# Minibinder substitutions against a DUF3168 domain-containing protein

Target, a DUF3168 domain-containing protein: MIEAKINDTLKTLCDGRISPLVAEQGTQKPYICYTKVSEVYGDVMSGQSYVTYCFQIDVYAKTLFDAETISKQAYEALKPLKPFNVSNHHDYESDTGLYRATLEFFLLN

Starting minibinder: RNYLFSVPRAALRVARRIVRSSRSDEEADRRIDAAIERLGGAEALRDPEARAAFIRRLREVVRRQ

Computed backbone of the complex, before any changes:
Amino acid sequence: MIEAKINDTLKTLCDGRISPLVAEQGTQKPYICYTKVSEVYGDVMSGQSYVTYCFQIDVYAKTLFDAETISKQAYEALKPLKPFNVSNHHDYESDTGLYRATLEFFLLN
Amino acid sequence: RNYLFSVPRAALRVARRIVRSSRSDEEADRRIDAAIERLGGAEALRDPEARAAFIRRLREVVRRQ
């Protein structure tokens, strides 16, 4: 459900190289992986239920510039979903030689 | 097969907690395997050999940190 919406939202990026959790071996760079970190249920006074999701989007690229640029594009693409508590971080994965830009955000559904 | 997976930041965080609290590599690998499902799983990990390689990768990365 929500994972499909994340995938559909991001599929215009990286020529559609969007994967849950980890990409297939041999995937061309750059690419994006998304992870549903948590899912928390709540109730309102009307008896209606709601769900708060936490997602992380990892962008892998050969340069920091590409990783950050694509991460910003992902943030812009996600805006219609009304993400909140949005943060980002980047680091370098020495074994693969790739930069990793991580976007973390929450969705109310 | 020679696998070299990039590691999602969320998976690394989870793996770090598991490795540090596990009594053996076998326990850590079982717990990491279960955690993969809670993180939503992945098509890239349908092949048992790929899944085992990813789990070992996570543990190895944690141990270098």

All structures and binding effects described here were computed and would need to be confirmed by experiment.

## Contacts along the target's L21–Q25 loop

The first step, F5I in the binder's N-terminal loop, scored far below the starting design in the prediction. Isoleucine still lay against target V22 and Q25, as phenylalanine had, while binder R57 lost its packing against target D95. Binder P8 and R9 gained contacts with target V22 and H89, respectively. The contacts do not readily explain so large a loss, although the flat ring may have fitted better than a branched chain.

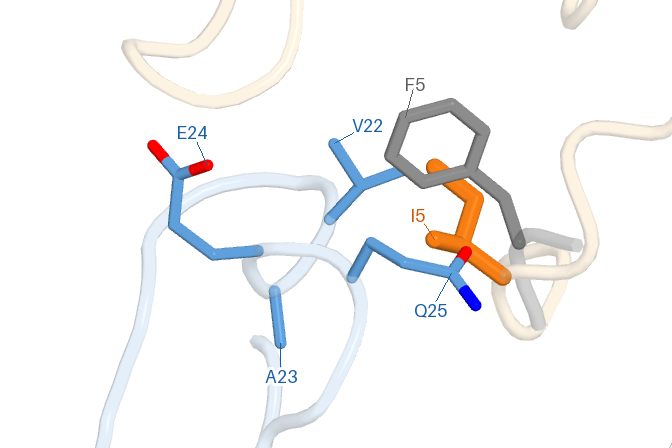
F5I beside target V22, A23, E24 and Q25, with the old side chain in gray, the new one in orange and the target's residues in blue. In every panel, a dashed line is a polar contact in that particular model; the text follows the consensus of the predictions, so the two can differ.

With A44Y, in the binder loop after helix 2, the modelled interaction became much weaker. Tyrosine touched the same target residues as alanine: V22, A23 and E24. The larger side chain found no new partner and may have been difficult to accommodate.

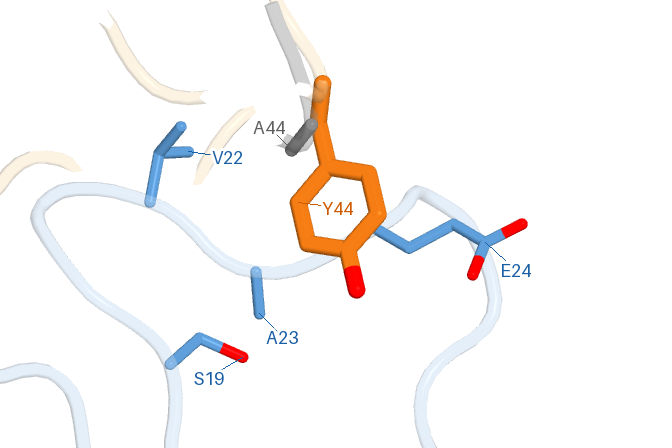
A44Y with target S19, V22, A23 and E24.

L39A, in binder helix 2, came out behind in the prediction. Leucine had rested on target L21 and T35, whereas alanine only grazed target K36. Binder I36 moved into contact with L21 and binder P8 with V22, but this apparently did not replace the lost hydrophobic cover.

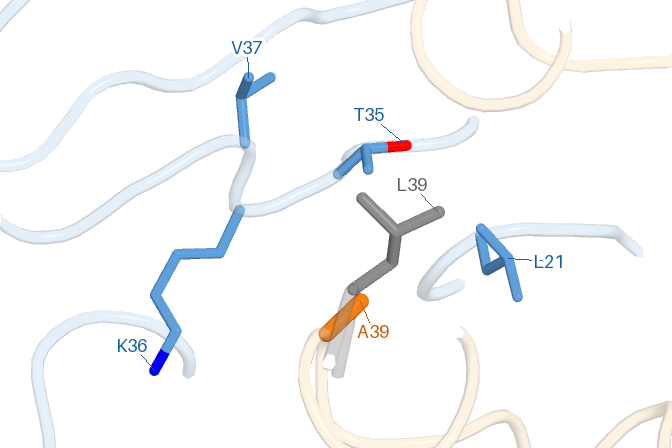
L39A with target L21, T35, K36 and V37.

L4I, in the N-terminal loop, weakened the modelled interaction. The backbone hydrogen bond to target Q25 survived, but the side chain no longer reached target D95 and T96. Isoleucine branches closer to the backbone than leucine, which may have made those residues harder to reach.

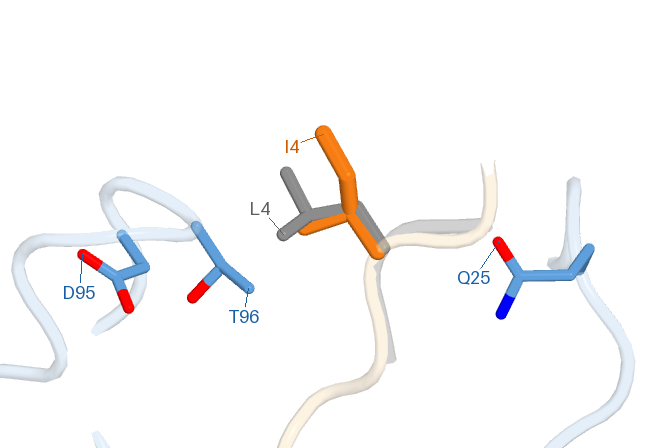
L4I with target Q25, D95 and T96.

The predicted result for A42S, in the loop after helix 2, was level with the starting design. Alanine's packing against target L21 gave way to hydrogen bonds from serine to the backbone of target P20 and V22, and binder R9 gained contact with target R100. Polar and nonpolar contacts seem to have been traded about evenly. The starting design remained the parent, the best design so far on which each substitution was made.

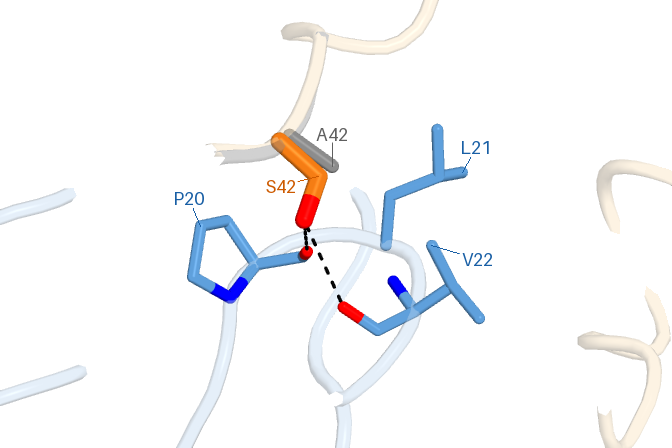
A42S with target P20, L21 and V22.

## The target's strand surface and adjoining loops

S6D, in the binder's N-terminal loop, scored below the parent in the prediction. Serine had hydrogen-bonded to target Y31 and E93 while lying against Y60. Aspartate kept the Y31 and Y60 contacts but bonded to T96 in place of E93. Backbone hydrogen bonds from binder V7 to target Y60 and from binder R9 to target D58 also disappeared. A carboxylate is a poor partner for acidic E93, and repulsion may have displaced the loop.

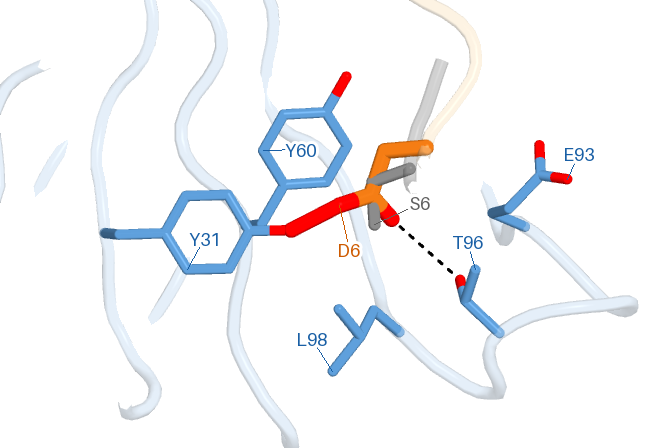
S6D with target Y31, Y60, E93, T96 and L98.

A44P strengthened the modelled interaction and became the new parent. Of alanine's partners on the target, V22, A23 and E24, proline retained only E24. Binder F5 gained a backbone hydrogen bond to target Q25, and binder R9 a hydrogen bond to target H89. Binder Y3 and R57 lost their packing against target Q25 and D95, respectively. Proline restricts the backbone and may have held the loop in a favorable shape. Together with the tyrosine result, this suggested that conformation mattered more here than the extent of contact.

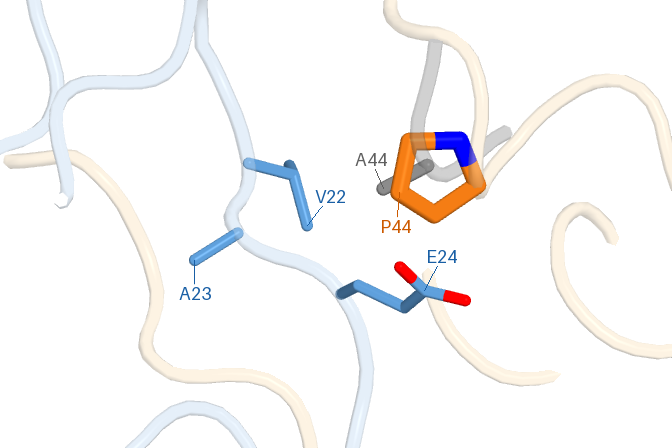
A44P with target V22, A23 and E24.

V7I, in the N-terminal loop, came out ahead of this parent in the prediction, so later steps carried both A44P and V7I. Position 7 kept its backbone hydrogen bonds to target Y60, E93 and R100. Binder F5 lost its backbone bond to target Q25, and binder A10 its contact with target T35. These changes do not account for the gain, although the extra methyl group may have improved packing within the binder.

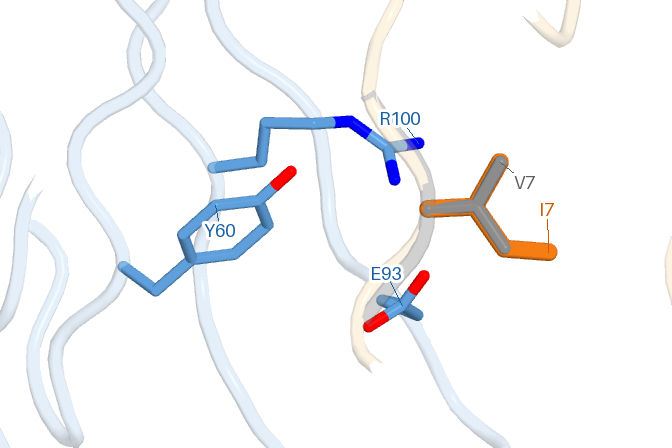
V7I with target Y60, E93 and R100.

V61L, in binder helix 3, scored far below the parent in the prediction. Both side chains made only marginal contact with target D95, and binder A10 regained contact with target T35. Nothing in these contacts explains the drop; leucine may have disturbed the binder's own packing.

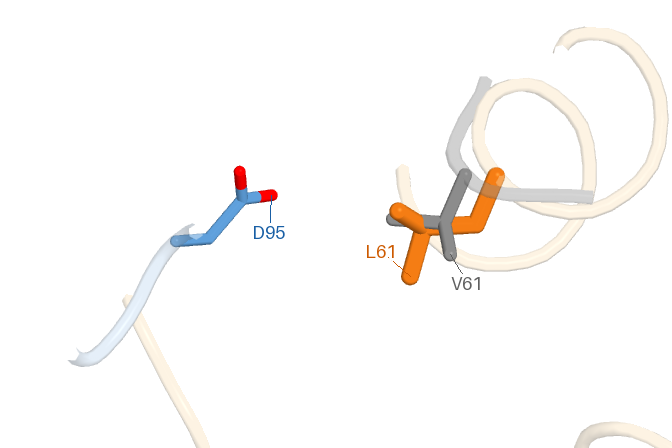
V61L near target D95.

## Packing around target L21 and V22

For P8A, at the end of the binder's N-terminal loop, the modelled interaction was much weaker. Proline had sat against target L21 and V22, but the alanine variant could not be placed reliably on the target, leaving its contacts unknown. The ring probably supplied both a nonpolar surface and a constrained backbone leading into helix 1.

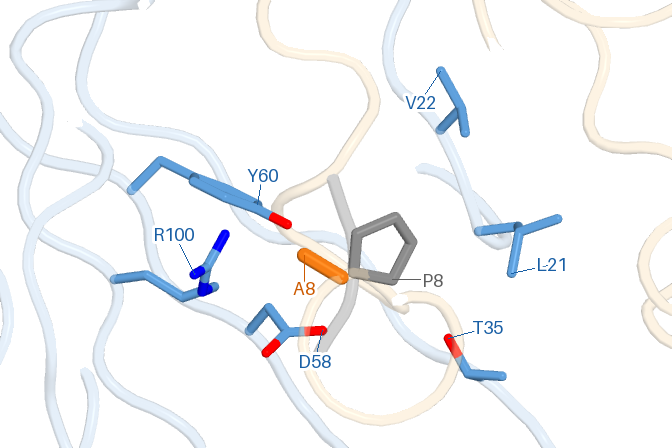
P8A laid onto the parent's pose, with target L21, V22, T35, D58, Y60 and R100.

L39I fell behind the parent in the prediction. Isoleucine kept contact with target L21 but not T35, and binder P8 lost contact with target V22. Since alanine had also lost T35, leucine's ability to span L21 and T35 appeared to matter beyond hydrophobicity alone.

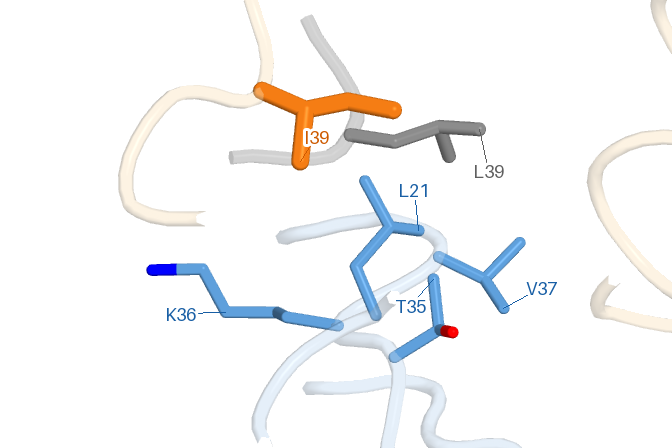
L39I with target L21, T35, K36 and V37.

The prediction put P8Y far below the parent. No dependable binding arrangement emerged to compare with proline's packing on target L21 and V22. A large aromatic side chain served no better than a small one, consistent with a need for proline's particular geometry.

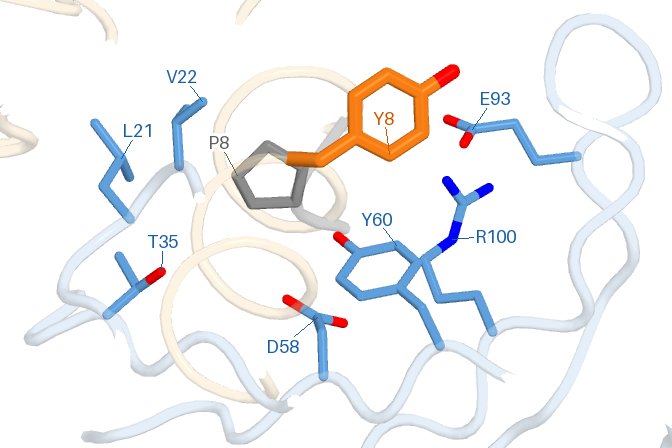
P8Y laid onto the parent's pose, with target L21, V22, T35, D58, Y60, E93 and R100.

## The binder's N-terminal loop

L4I, now made on the parent carrying A44P and V7I, left the modelled interaction essentially unchanged and was not retained. Isoleucine kept the backbone bond to target Q25 and this time reached D95, losing only T96. Binder R57 also regained packing against D95. Preserved contact with D95 may explain why the substitution was tolerated in this background, unlike in the starting design.

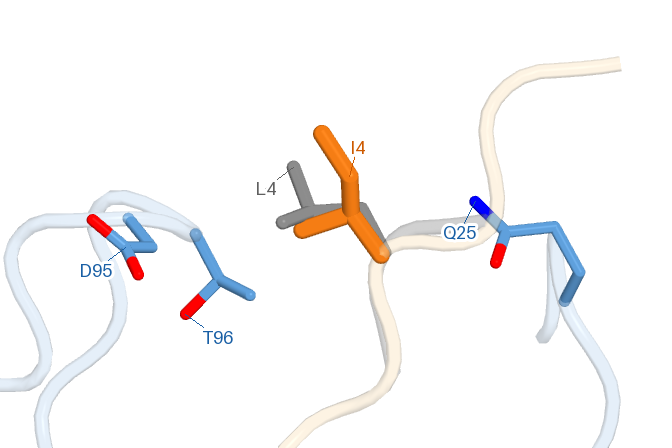
L4I in the later parent, with target Q25, D95 and T96.

N2D scored about the same as the parent in the prediction and was not carried forward. Asparagine and aspartate each just brushed target Q25, so the added charge probably lay too far out to matter.

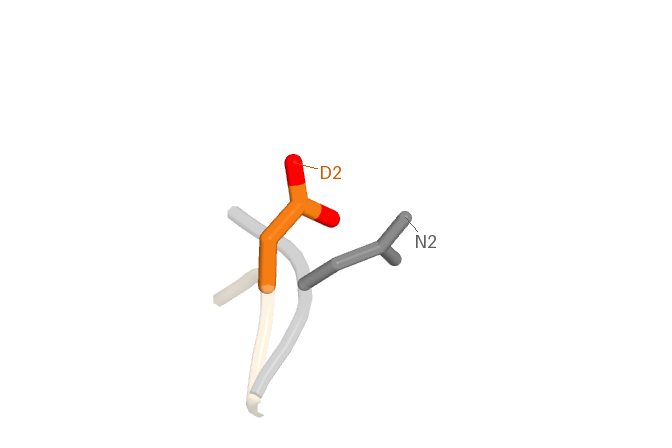
N2D, with no target residue close enough to be drawn.

P8L came out far behind in the prediction. The model could not settle on a trustworthy position for the variant, so whether leucine could take over proline's contacts with target L21 and V22 was unresolved. With small, aromatic and aliphatic replacements all faring poorly, the backbone constraint was the likeliest common explanation.

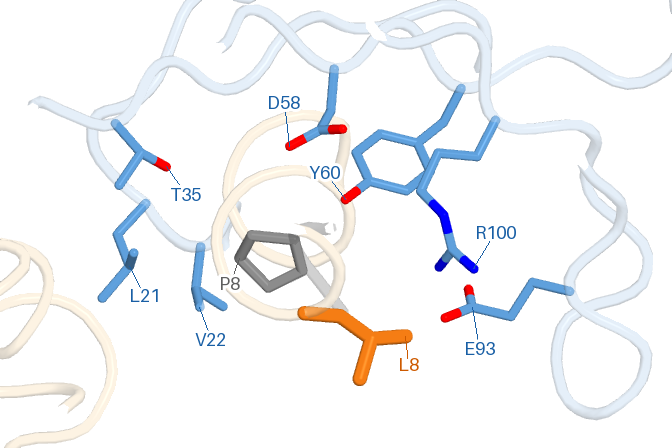
P8L laid onto the parent's pose, with target L21, V22, T35, D58, Y60, E93 and R100.

S6I made the modelled interaction much weaker. Isoleucine pressed against target Y60, E93, T96 and L98, but could not form serine's hydrogen bonds to Y31 and E93. Binder I7 lost its backbone bonds to target Y60 and E93, binder F5 left target V22, and binder R9 came close to the similarly charged target R100. Added packing by binder Y3 on target Q25 and binder A10 on target T35 did not compensate. As with aspartate, replacing the small hydroxyl side chain seemed to unsettle the neighboring backbone.

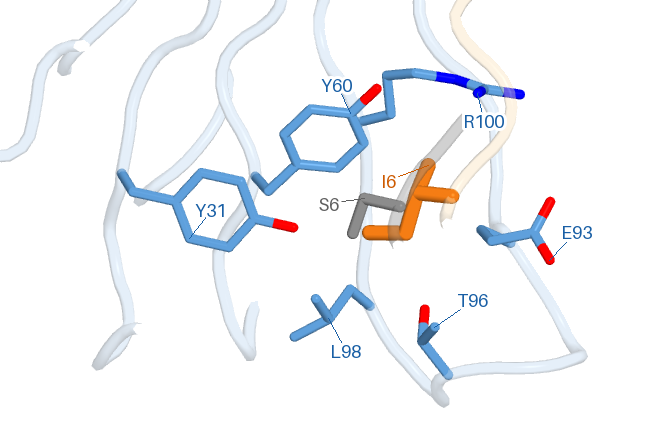
S6I with target Y31, Y60, E93, T96, L98 and R100.

## What the predictions favor

The best design combined V7I and A44P. It scored far above the starting design in the prediction, and its interface was modelled with confidence.

Final minibinder: RNYLFSIPRAALRVARRIVRSSRSDEEADRRIDAAIERLGGAEPLRDPEARAAFIRRLREVVRRQ

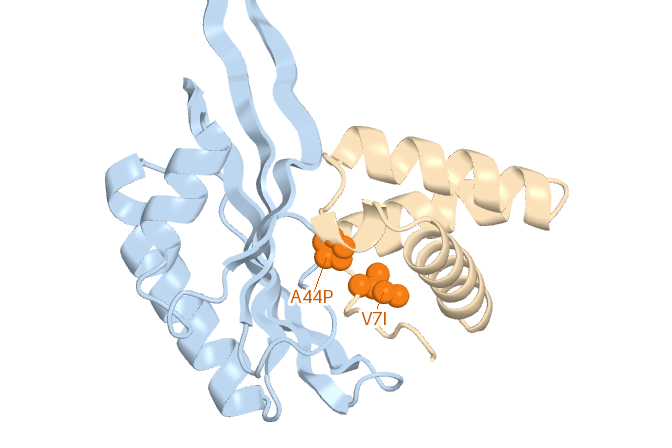
The final complex, with the target in pale blue, the binder in pale orange and the side chains that differ from the start as orange spheres.

The predictions favor a binder that lays its backbone against the target's strands, with hydrogen bonds from binder I7 to target Y60, E93 and R100, from R9 to D58, and from A10 to Q56. Binder position 6 is best served by a small hydroxyl side chain bonding to target Y31 and E93, position 7 by isoleucine over valine, and position 8 by proline.

Target L21 and V22 call for fitted nonpolar cover, supplied by binder F5, P8, L39, A42, P44, L45 and F54. The preferred residues are an aromatic at 5, leucine at 39 reaching target T35, and proline at 44, while 42 accepts alanine or serine. Binder L4 links target Q25 with D95 and T96. Binder R13 forms a salt bridge with target E104, R57 with E93 and D95, and R64 with D95, although these arginines were never varied.

The computed results argue against replacing binder P8, placing an acidic or bulky nonpolar residue at 6, or putting a large aromatic at 44. They also caution against seemingly conservative hydrophobic swaps at binder positions 5, 39 and 61, where side-chain shape appears to matter.